Editing a minibinder against a Kordiimonas DUF1801 domain-containing protein

The starting design was a helical minibinder of 70 residues, with its first two helices lying against strands and loops of this protein.

Target: MTIKPETVSAIMPAGFSTAVDKFLAALTHPRMADINVVRQPILAAHEELTEQVKWNAPSFCIDGDDRITMRLQPKAQVQVILHCGARAKTREGFSFDDPDRLARWIKPDRGVVDFRDQEDIATKQNAFACLVRRWAIATR

Starting binder: SEEQREFDRIKDEMDRFLDREQRRLTRLIAEESDGDREAELIAARNVVDALWYIVALPESPEDKERRERQ

A model of the two together, with the target as the first chain:
């Protein structure tokens, strides 16, 4: 049985948001290319993730609840916050494995990944894509 | 300690309050047609968003030590 290329799967990555694109276009940030490189694996992490402008940043949510927020200020900062939003259903005993220690964990369900420059992004990129994918699944 | 547990509860309540205010102000901004009023609402949301980072991302001991060395 042969599947022809013209049969396209209907499962698409979460599409870019016009609101987030407009927000980024108006933002004066020296690392715009870096922001978009980091943004891509977050958008691809889970089909239910959608992006919006919240917390003065690109923020990614499932059913309106925060899961991932990019922190782009002050200065040239590019960070990603993994968090569970206002739906305060942190279950007792929640744990999430970060084997590469990519994030600095403030508490079991809130971590921060920092990207210092383009070289740092390249070094972390594959592990980061895996981390955000696993995060979206674990906090679904 | 009792003081630490109460402080943690207050932070959790503030986190939830800031999220509700963020969503409320975002809705009001979207509905507002008067430019001066819209600007006031945006300024209020900027304050809410700034406070959220303070509550959600408290300075680590390492960050505090770094700042004090300057």
């Amino acid at each position: 049985m042969t599947i022809k290329p013209e049969t396209v799967s209907a499962i698409m990555p979460a599409g870019f948001s016009t609101a987030v694109d407009k927000f980024l276009a108006a933002l004066t940030h020296p690392r715009m290319a870096d922001i978009n490189v980091v943004r891509q694996p977050i958008l691809a992490a889970h089909e239910e993730l959608t992006e919006q402008v919240k917390w003065n940043a690109p923020s990614f949510c499932i059913d309106g609840d925060d899961r991932i927020t990019m922190r782009l200020q002050p200065k040239a900062q590019v960070q990603v916050i993994l968090h569970c939003g206002a739906r305060a259903k942190t279950r007792e005993g929640f744990s999430f494995d970060d084997p590469d220690r990519l994030a600095r964990w403030i508490k079991p369900d809130r971590g921060v990944v920092d990207f210092r420059d383009q070289e740092d992004i390249a070094t972390k990129q594959n592990a980061f894509a895996c981390l955000v994918r696993r995060w979206a699944i674990a906090t679904r | 300690s009792e003081e630490q547990r109460e402080f943690d509860r207050i932070k959790d309540e503030m986190d939830r309050f800031l999220d509700r205010e963020q969503r409320r102000l975002t809705r009001l901004i979207a509905e507002e047609s008067d430019g001066d009023r819209e600007a006031e609402l945006i300024a209020a949301r900027n304050v809410v968003d700034a406070l959220w980072y303070i509550v959600a991302l408290p300075e680590s001991p390492e960050d505090k030590e770094r700042r004090e060395r300057q």

The binder's Asp19, Gln22, Asp49, Trp52 and Tyr53 surrounded target Trp55, while its Leu57 and Pro58 reached the target's Ile81 and Ile106, respectively. All structures and effects here were computed, not measured. The starting design was the current lead until something beat it.

D19L/L57D changed an aspartate salt-bridged to target Lys54 and a leucine resting on target Arg71 and Ile81. With these edits, the binder was predicted to underperform the current lead badly. Asp57 paired with target Arg71 and Arg104, but that apparently could not repay losing the Lys54 bridge and the hydrophobic contact with Ile81.

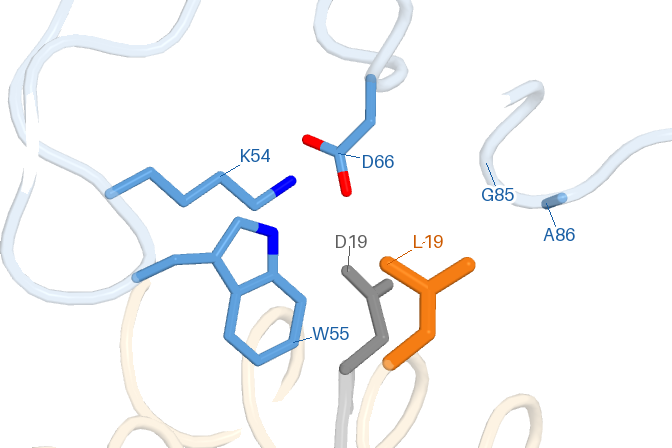
D19L, with the old side chain gray, the new one orange, and target residues including Lys54 and Trp55 blue. Dashes in these pictures mark polar contacts in a single prediction; the text goes by what most predictions agree on, which may be fewer bonds.

D19N/Q22E/A56R/L57V also involved Gln22, which lay against target Lys54 and Trp55, and Ala56, whose backbone hydrogen-bonded to target Arg110. Versus the current lead, predicted binding was worse. Asn19 reduced the salt bridge to a hydrogen bond, and Arg56 put positive charge beside Arg110; either could have hurt.

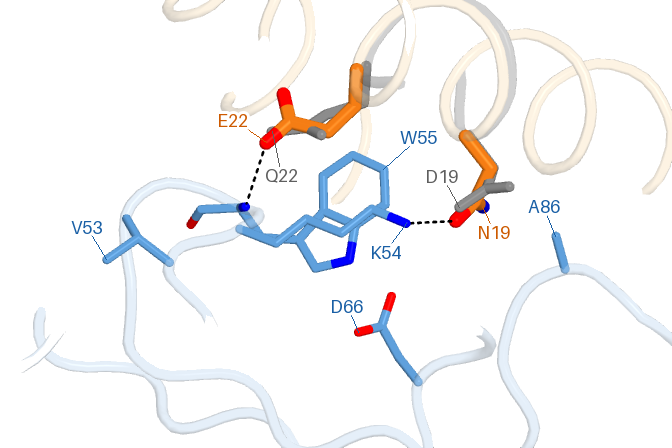
D19N and Q22E near target Lys54, Trp55 and Asp66.

R16K/D49N/Y53F/L57F altered Arg16, which grazed target Ala86, along with Leu57 and the Asp49 and Tyr53 that hydrogen-bonded to target Trp55's backbone. The modelled result was a loss of binding. Phe57 reached more of the target, but Asn49 and Phe53 dropped those hydrogen bonds, which may have mattered more.

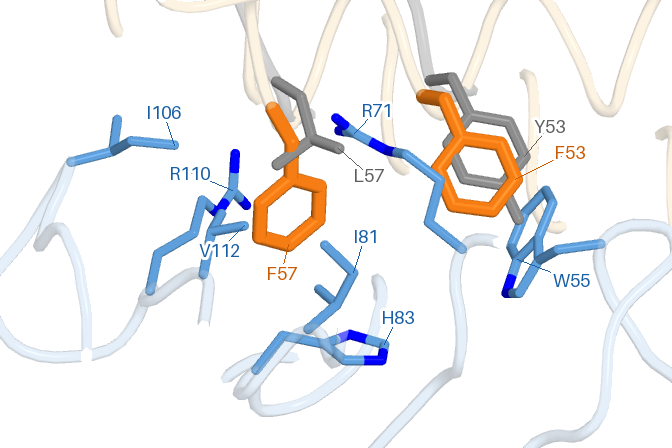
L57F and Y53F with target Trp55, Arg71, Ile81 and His83.

L18F/D19E enlarged a leucine that brushed target Trp55 and lengthened the aspartate paired with target Lys54. This binder fell far below the current lead in the prediction. The pose shifted, Glu19 paired with target Arg87 instead, and Phe18 found no steady contact. Keeping the charge was not enough here, perhaps because reach also mattered.

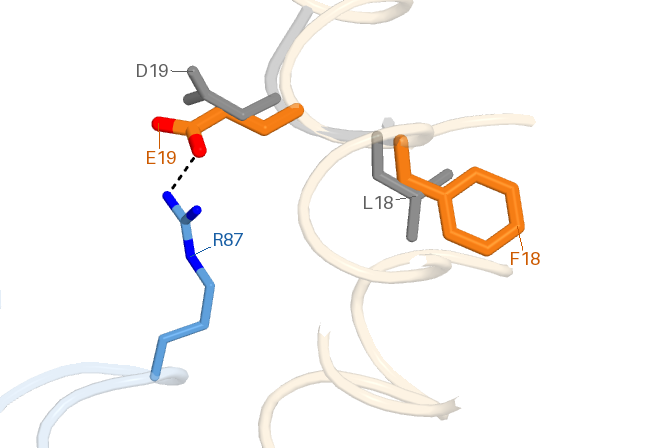
D19E and L18F with target Arg87, the two designs overlaid.

D19L/Q22S replaced both residues lying against target Lys54 and Trp55. Versus the current lead, it was expected to bind far worse. Both new side chains touched Trp55, but neither engaged Lys54, suggesting that the lysine needed a partner.

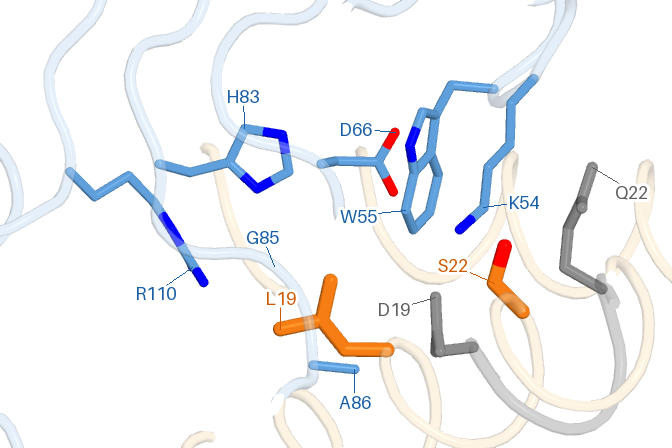
D19L and Q22S beside target Lys54, Trp55 and Ala86.

D19G/D49S/L57S/P58G trimmed side chains touching target Lys54, Asn56, Ile81 and Ile106, respectively. The computed result was a large loss of binding. No reliable pose emerged, plausibly because so much contact vanished at once.

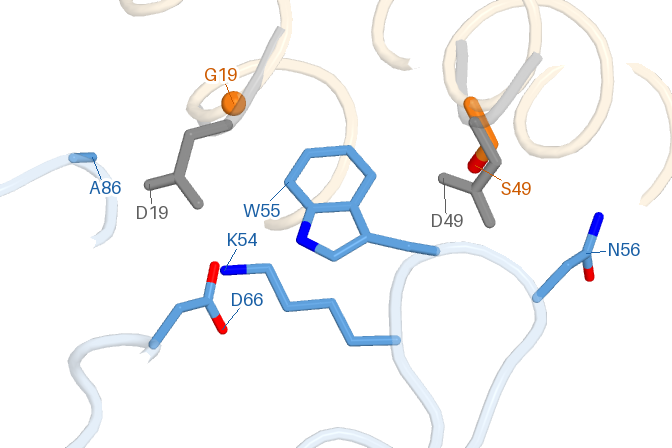
D49S and D19G near target Lys54, Trp55 and Asn56, the two designs overlaid.

E31R/A56I changed a glutamate with no steady target contact and the alanine bonded through its backbone to target Arg110. With these edits, the binder was predicted to outperform the current lead, and it took over. Ile56 kept that bond and added packing against target Ile81 and Arg110. Arg31 stayed clear of the target, so the larger hydrophobic side chain at 56 was the likelier cause, though it was not tested alone.

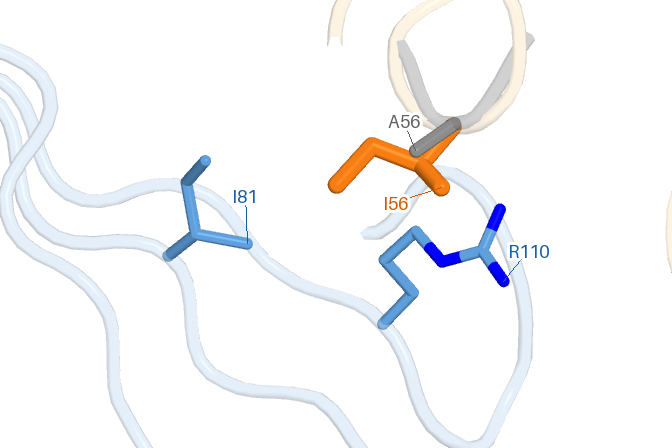
A56I beside target Ile81 and Arg110.

R23Q/I56V shortened that isoleucine and replaced an arginine that hydrogen-bonded to target Gly64's backbone, close to the like-charged target Lys54. Versus the current lead, predicted binding was about equal, so the lead stayed. Val56 still leaned on Arg110, and Gln23 only skimmed Lys54. Relief from repulsion may have offset the lost contacts.

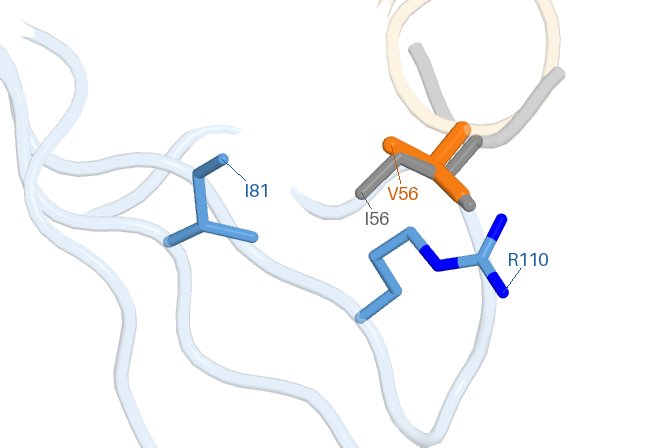
I56V with target Ile81 and Arg110.

R16W/R23Q combined the same edit at 23 with replacement of an arginine resting on target Ala86. The expected result was essentially no change in binding. Trp16 simply took over the Ala86 contact, its ring apparently finding nothing more to grip.

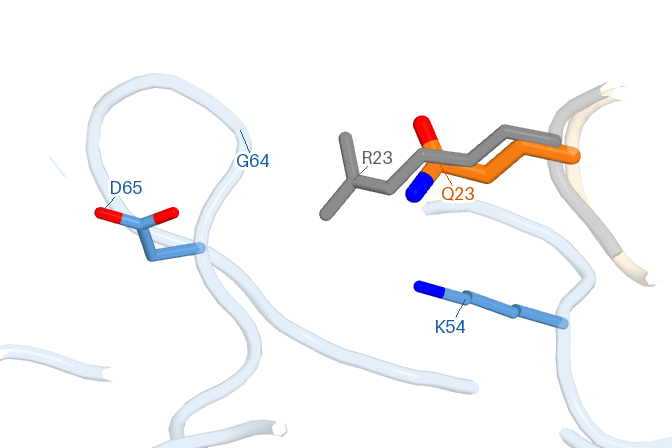
R23Q near target Lys54, Gly64 and Asp65.

D19E/Y53Q/I56L/L57T changed the partner of target Lys54 and three residues covering target Ile81. With these edits, the modelled binder underperformed the current lead by a wide margin. The pose moved, Glu19 again turned to target Arg87, and none of the replacements packed on Ile81, so both patches probably suffered.

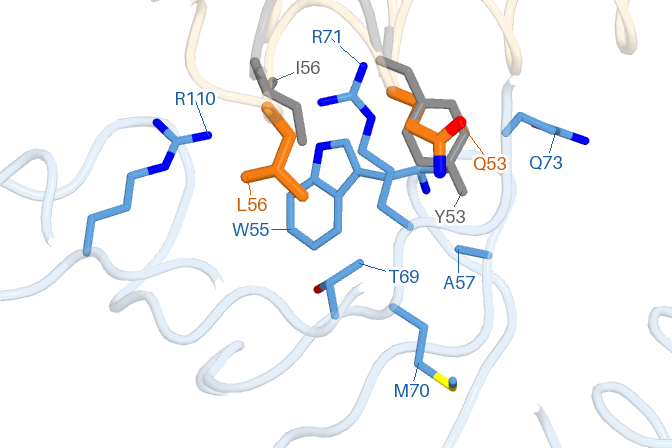
Y53Q and I56L near target Trp55, Arg71 and Arg110, the two designs overlaid.

D8E/D12E/Q22F/D49P involved Asp8, which had no steady contact, Asp12, salt-bridged to target Arg91 and Lys107, and two neighbors of target Trp55. Versus the current lead, computed binding was far worse. There was no dependable pose to inspect, but proline lacks the backbone NH a helix needs, making Pro49 a suspect.

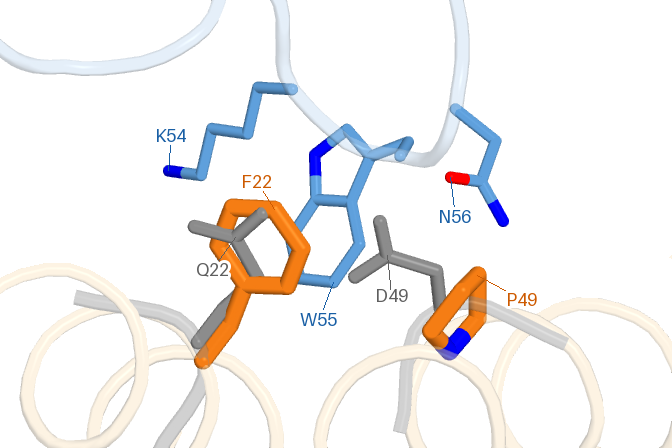
Q22F and D49P near target Lys54, Trp55 and Asn56, the two designs overlaid.

Q22E/R23Q edited the glutamine on target Lys54 and Trp55 and the arginine bonded to target Gly64. Predicted binding came out about unchanged, and the lead was kept. Glu22 preserved the packing and hydrogen-bonded to Trp55's backbone, while binder Asp49 lost its bond there, possibly an even trade.

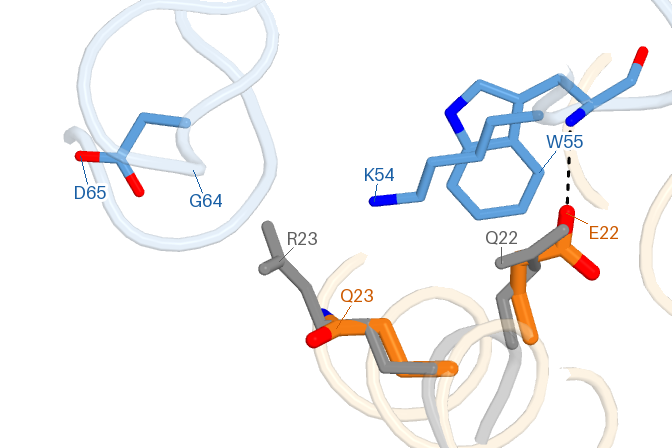
Q22E and R23Q with target Lys54, Trp55 and Gly64.

N46M/D49I/W52F/Y53I replaced an asparagine at the fringe of target Asn56 and the three second-helix residues enclosing target Trp55. With these edits, the binder was predicted to trail the current lead badly. It had no convincing placement, probably because smaller side chains at 52 and 53 and lost hydrogen bonding undermined the central contact.

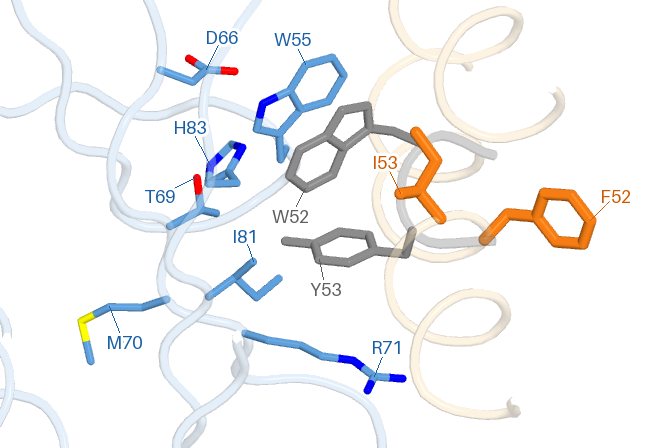
Y53I and W52F near target Trp55, Ile81 and His83, the two designs overlaid.

I56G/P58F removed the side chain on target Ile81 and Arg110 and changed the loop proline on target Ile106. Versus the current lead, it was expected to bind much worse. The binder shifted, Gly56 kept only its backbone bond, and Phe58 just grazed target Lys107. Glycine may have both left a gap and loosened the helix.

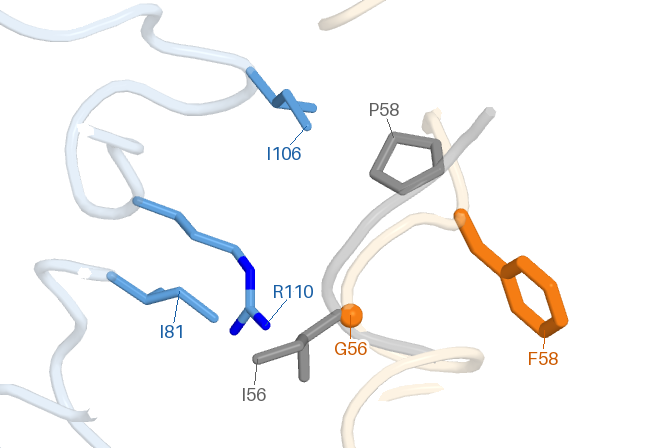
I56G and P58F with target Ile81, Ile106 and Arg110.

R23F/Y53R exchanged the arginine near target Gly64 and the tyrosine lying across target Trp55, Arg71 and Ile81. The modelled result was a steep loss of binding. In a shifted pose, both new residues made only glancing contact. Arg53 seemed the likelier culprit, since it traded a ring for positive charge near Arg71.

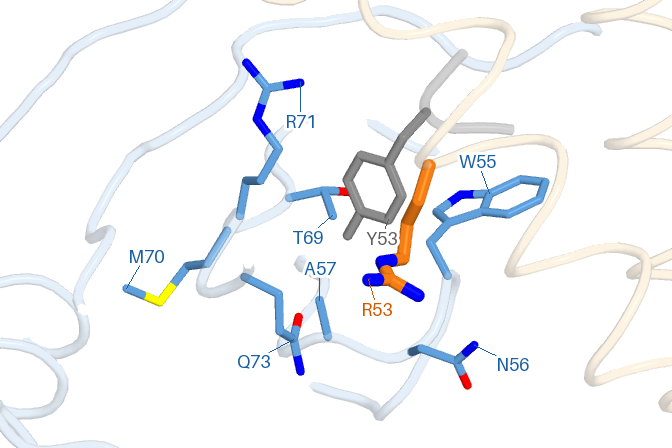
Y53R near target Trp55, Asn56 and Arg71.

N46Y/Y53L changed the same tyrosine and the asparagine skimming target Asn56. With these edits, the binder underperformed the current lead in the prediction. Tyr46 gained packing and a backbone hydrogen bond with Asn56, but Leu53 hardly reached the target, suggesting that hydrophobicity alone could not replace tyrosine's ring and hydroxyl.

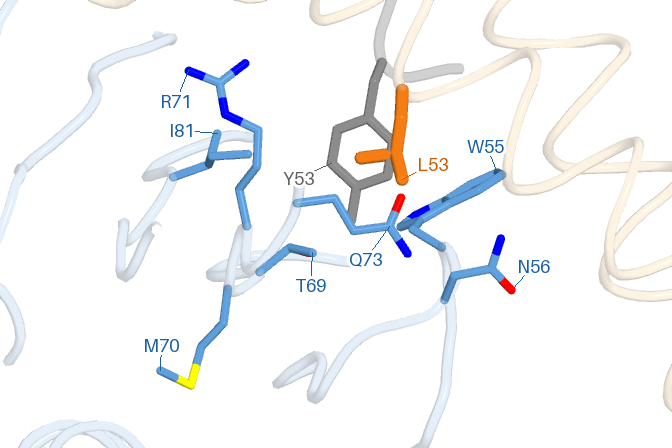
Y53L with target Trp55, Arg71 and Ile81.

V48A/V55A shrank two valines that only brushed target Trp55 and Arg110, respectively. Versus the current lead, predicted binding was far worse, with no trustworthy pose. Such faint contacts did not explain this; the valines may have supported the binder's own fold.

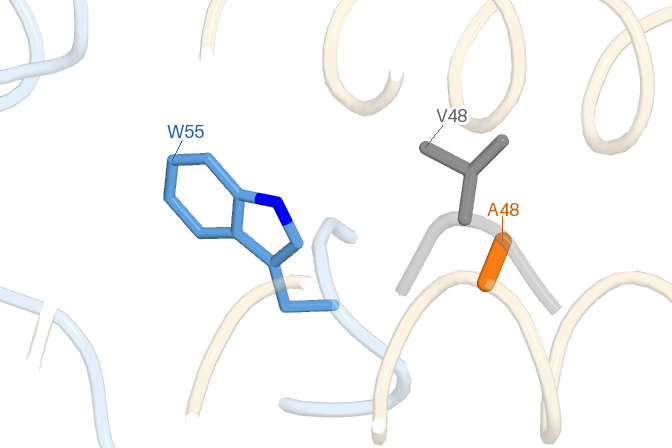
V48A near target Trp55, the two designs overlaid.

K11Q/D15L/R37L/P58F changed Lys11 and Arg37, neither in steady contact, plus Asp15, salt-bridged to target Arg110, and Pro58, on target Ile106. The computed result was a large improvement in binding, and this variant became the current lead. Gln11 hydrogen-bonded to Arg110, Leu15 touched it lightly, and Leu37 and Phe58 made no steady contact. Elsewhere, binder Asp8 and Asp63 paired with target Lys107, and binder Glu59 settled on Ile106. Removing Lys11's charge near this basic patch may have helped, but no edit could be credited individually.

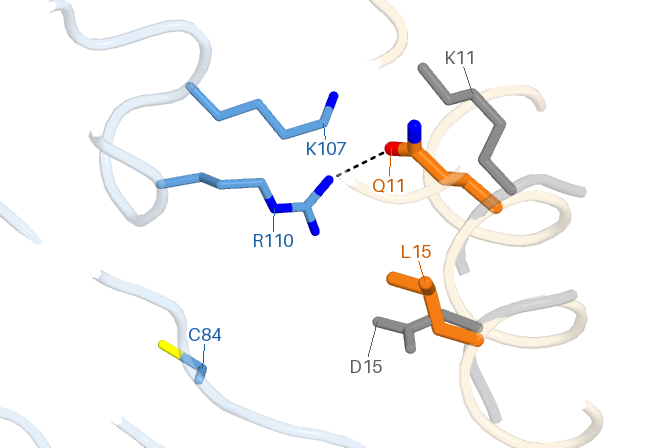
D15L and K11Q near target Cys84, Lys107 and Arg110.

That variant was the best overall, carrying K11Q/D15L/E31R/R37L/A56I/P58F. It was predicted to bind far better than the start, with a confidently modelled interface that included its third helix against target Arg104 through Lys107.

Final binder: SEEQREFDRIQDEMLRFLDREQRRLTRLIARESDGDLEAELIAARNVVDALWYIVILFESPEDKERRERQ

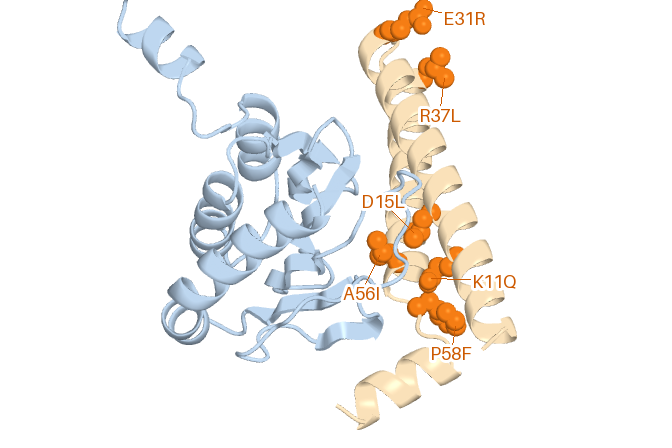
The final complex, with the target pale blue, the binder pale orange, and side chains differing from the start as orange spheres.

Since edits always came in groups, the preferences at single positions were inferences. The predictions favored enclosing target Trp55 with the binder's Asp19, Gln22 or Glu22, Asp49, Trp52 and Tyr53. Position 19 appeared to need a short acid for target Lys54, and 53 an aromatic ring with a hydroxyl; every variant that changed either fared worse. Toward target Arg110 and Ile81, they favored isoleucine or valine at binder position 56 and leucine at 57. The best design also offered acids to target Lys107 and a neutral hydrogen-bonding side chain to Arg110, while binder positions 16 and 23 tolerated some change. The predictions argued against positive charge at 53 or 56, glycine or proline in the contacting helices, and shrinking the binder's Val48 and Val55 together.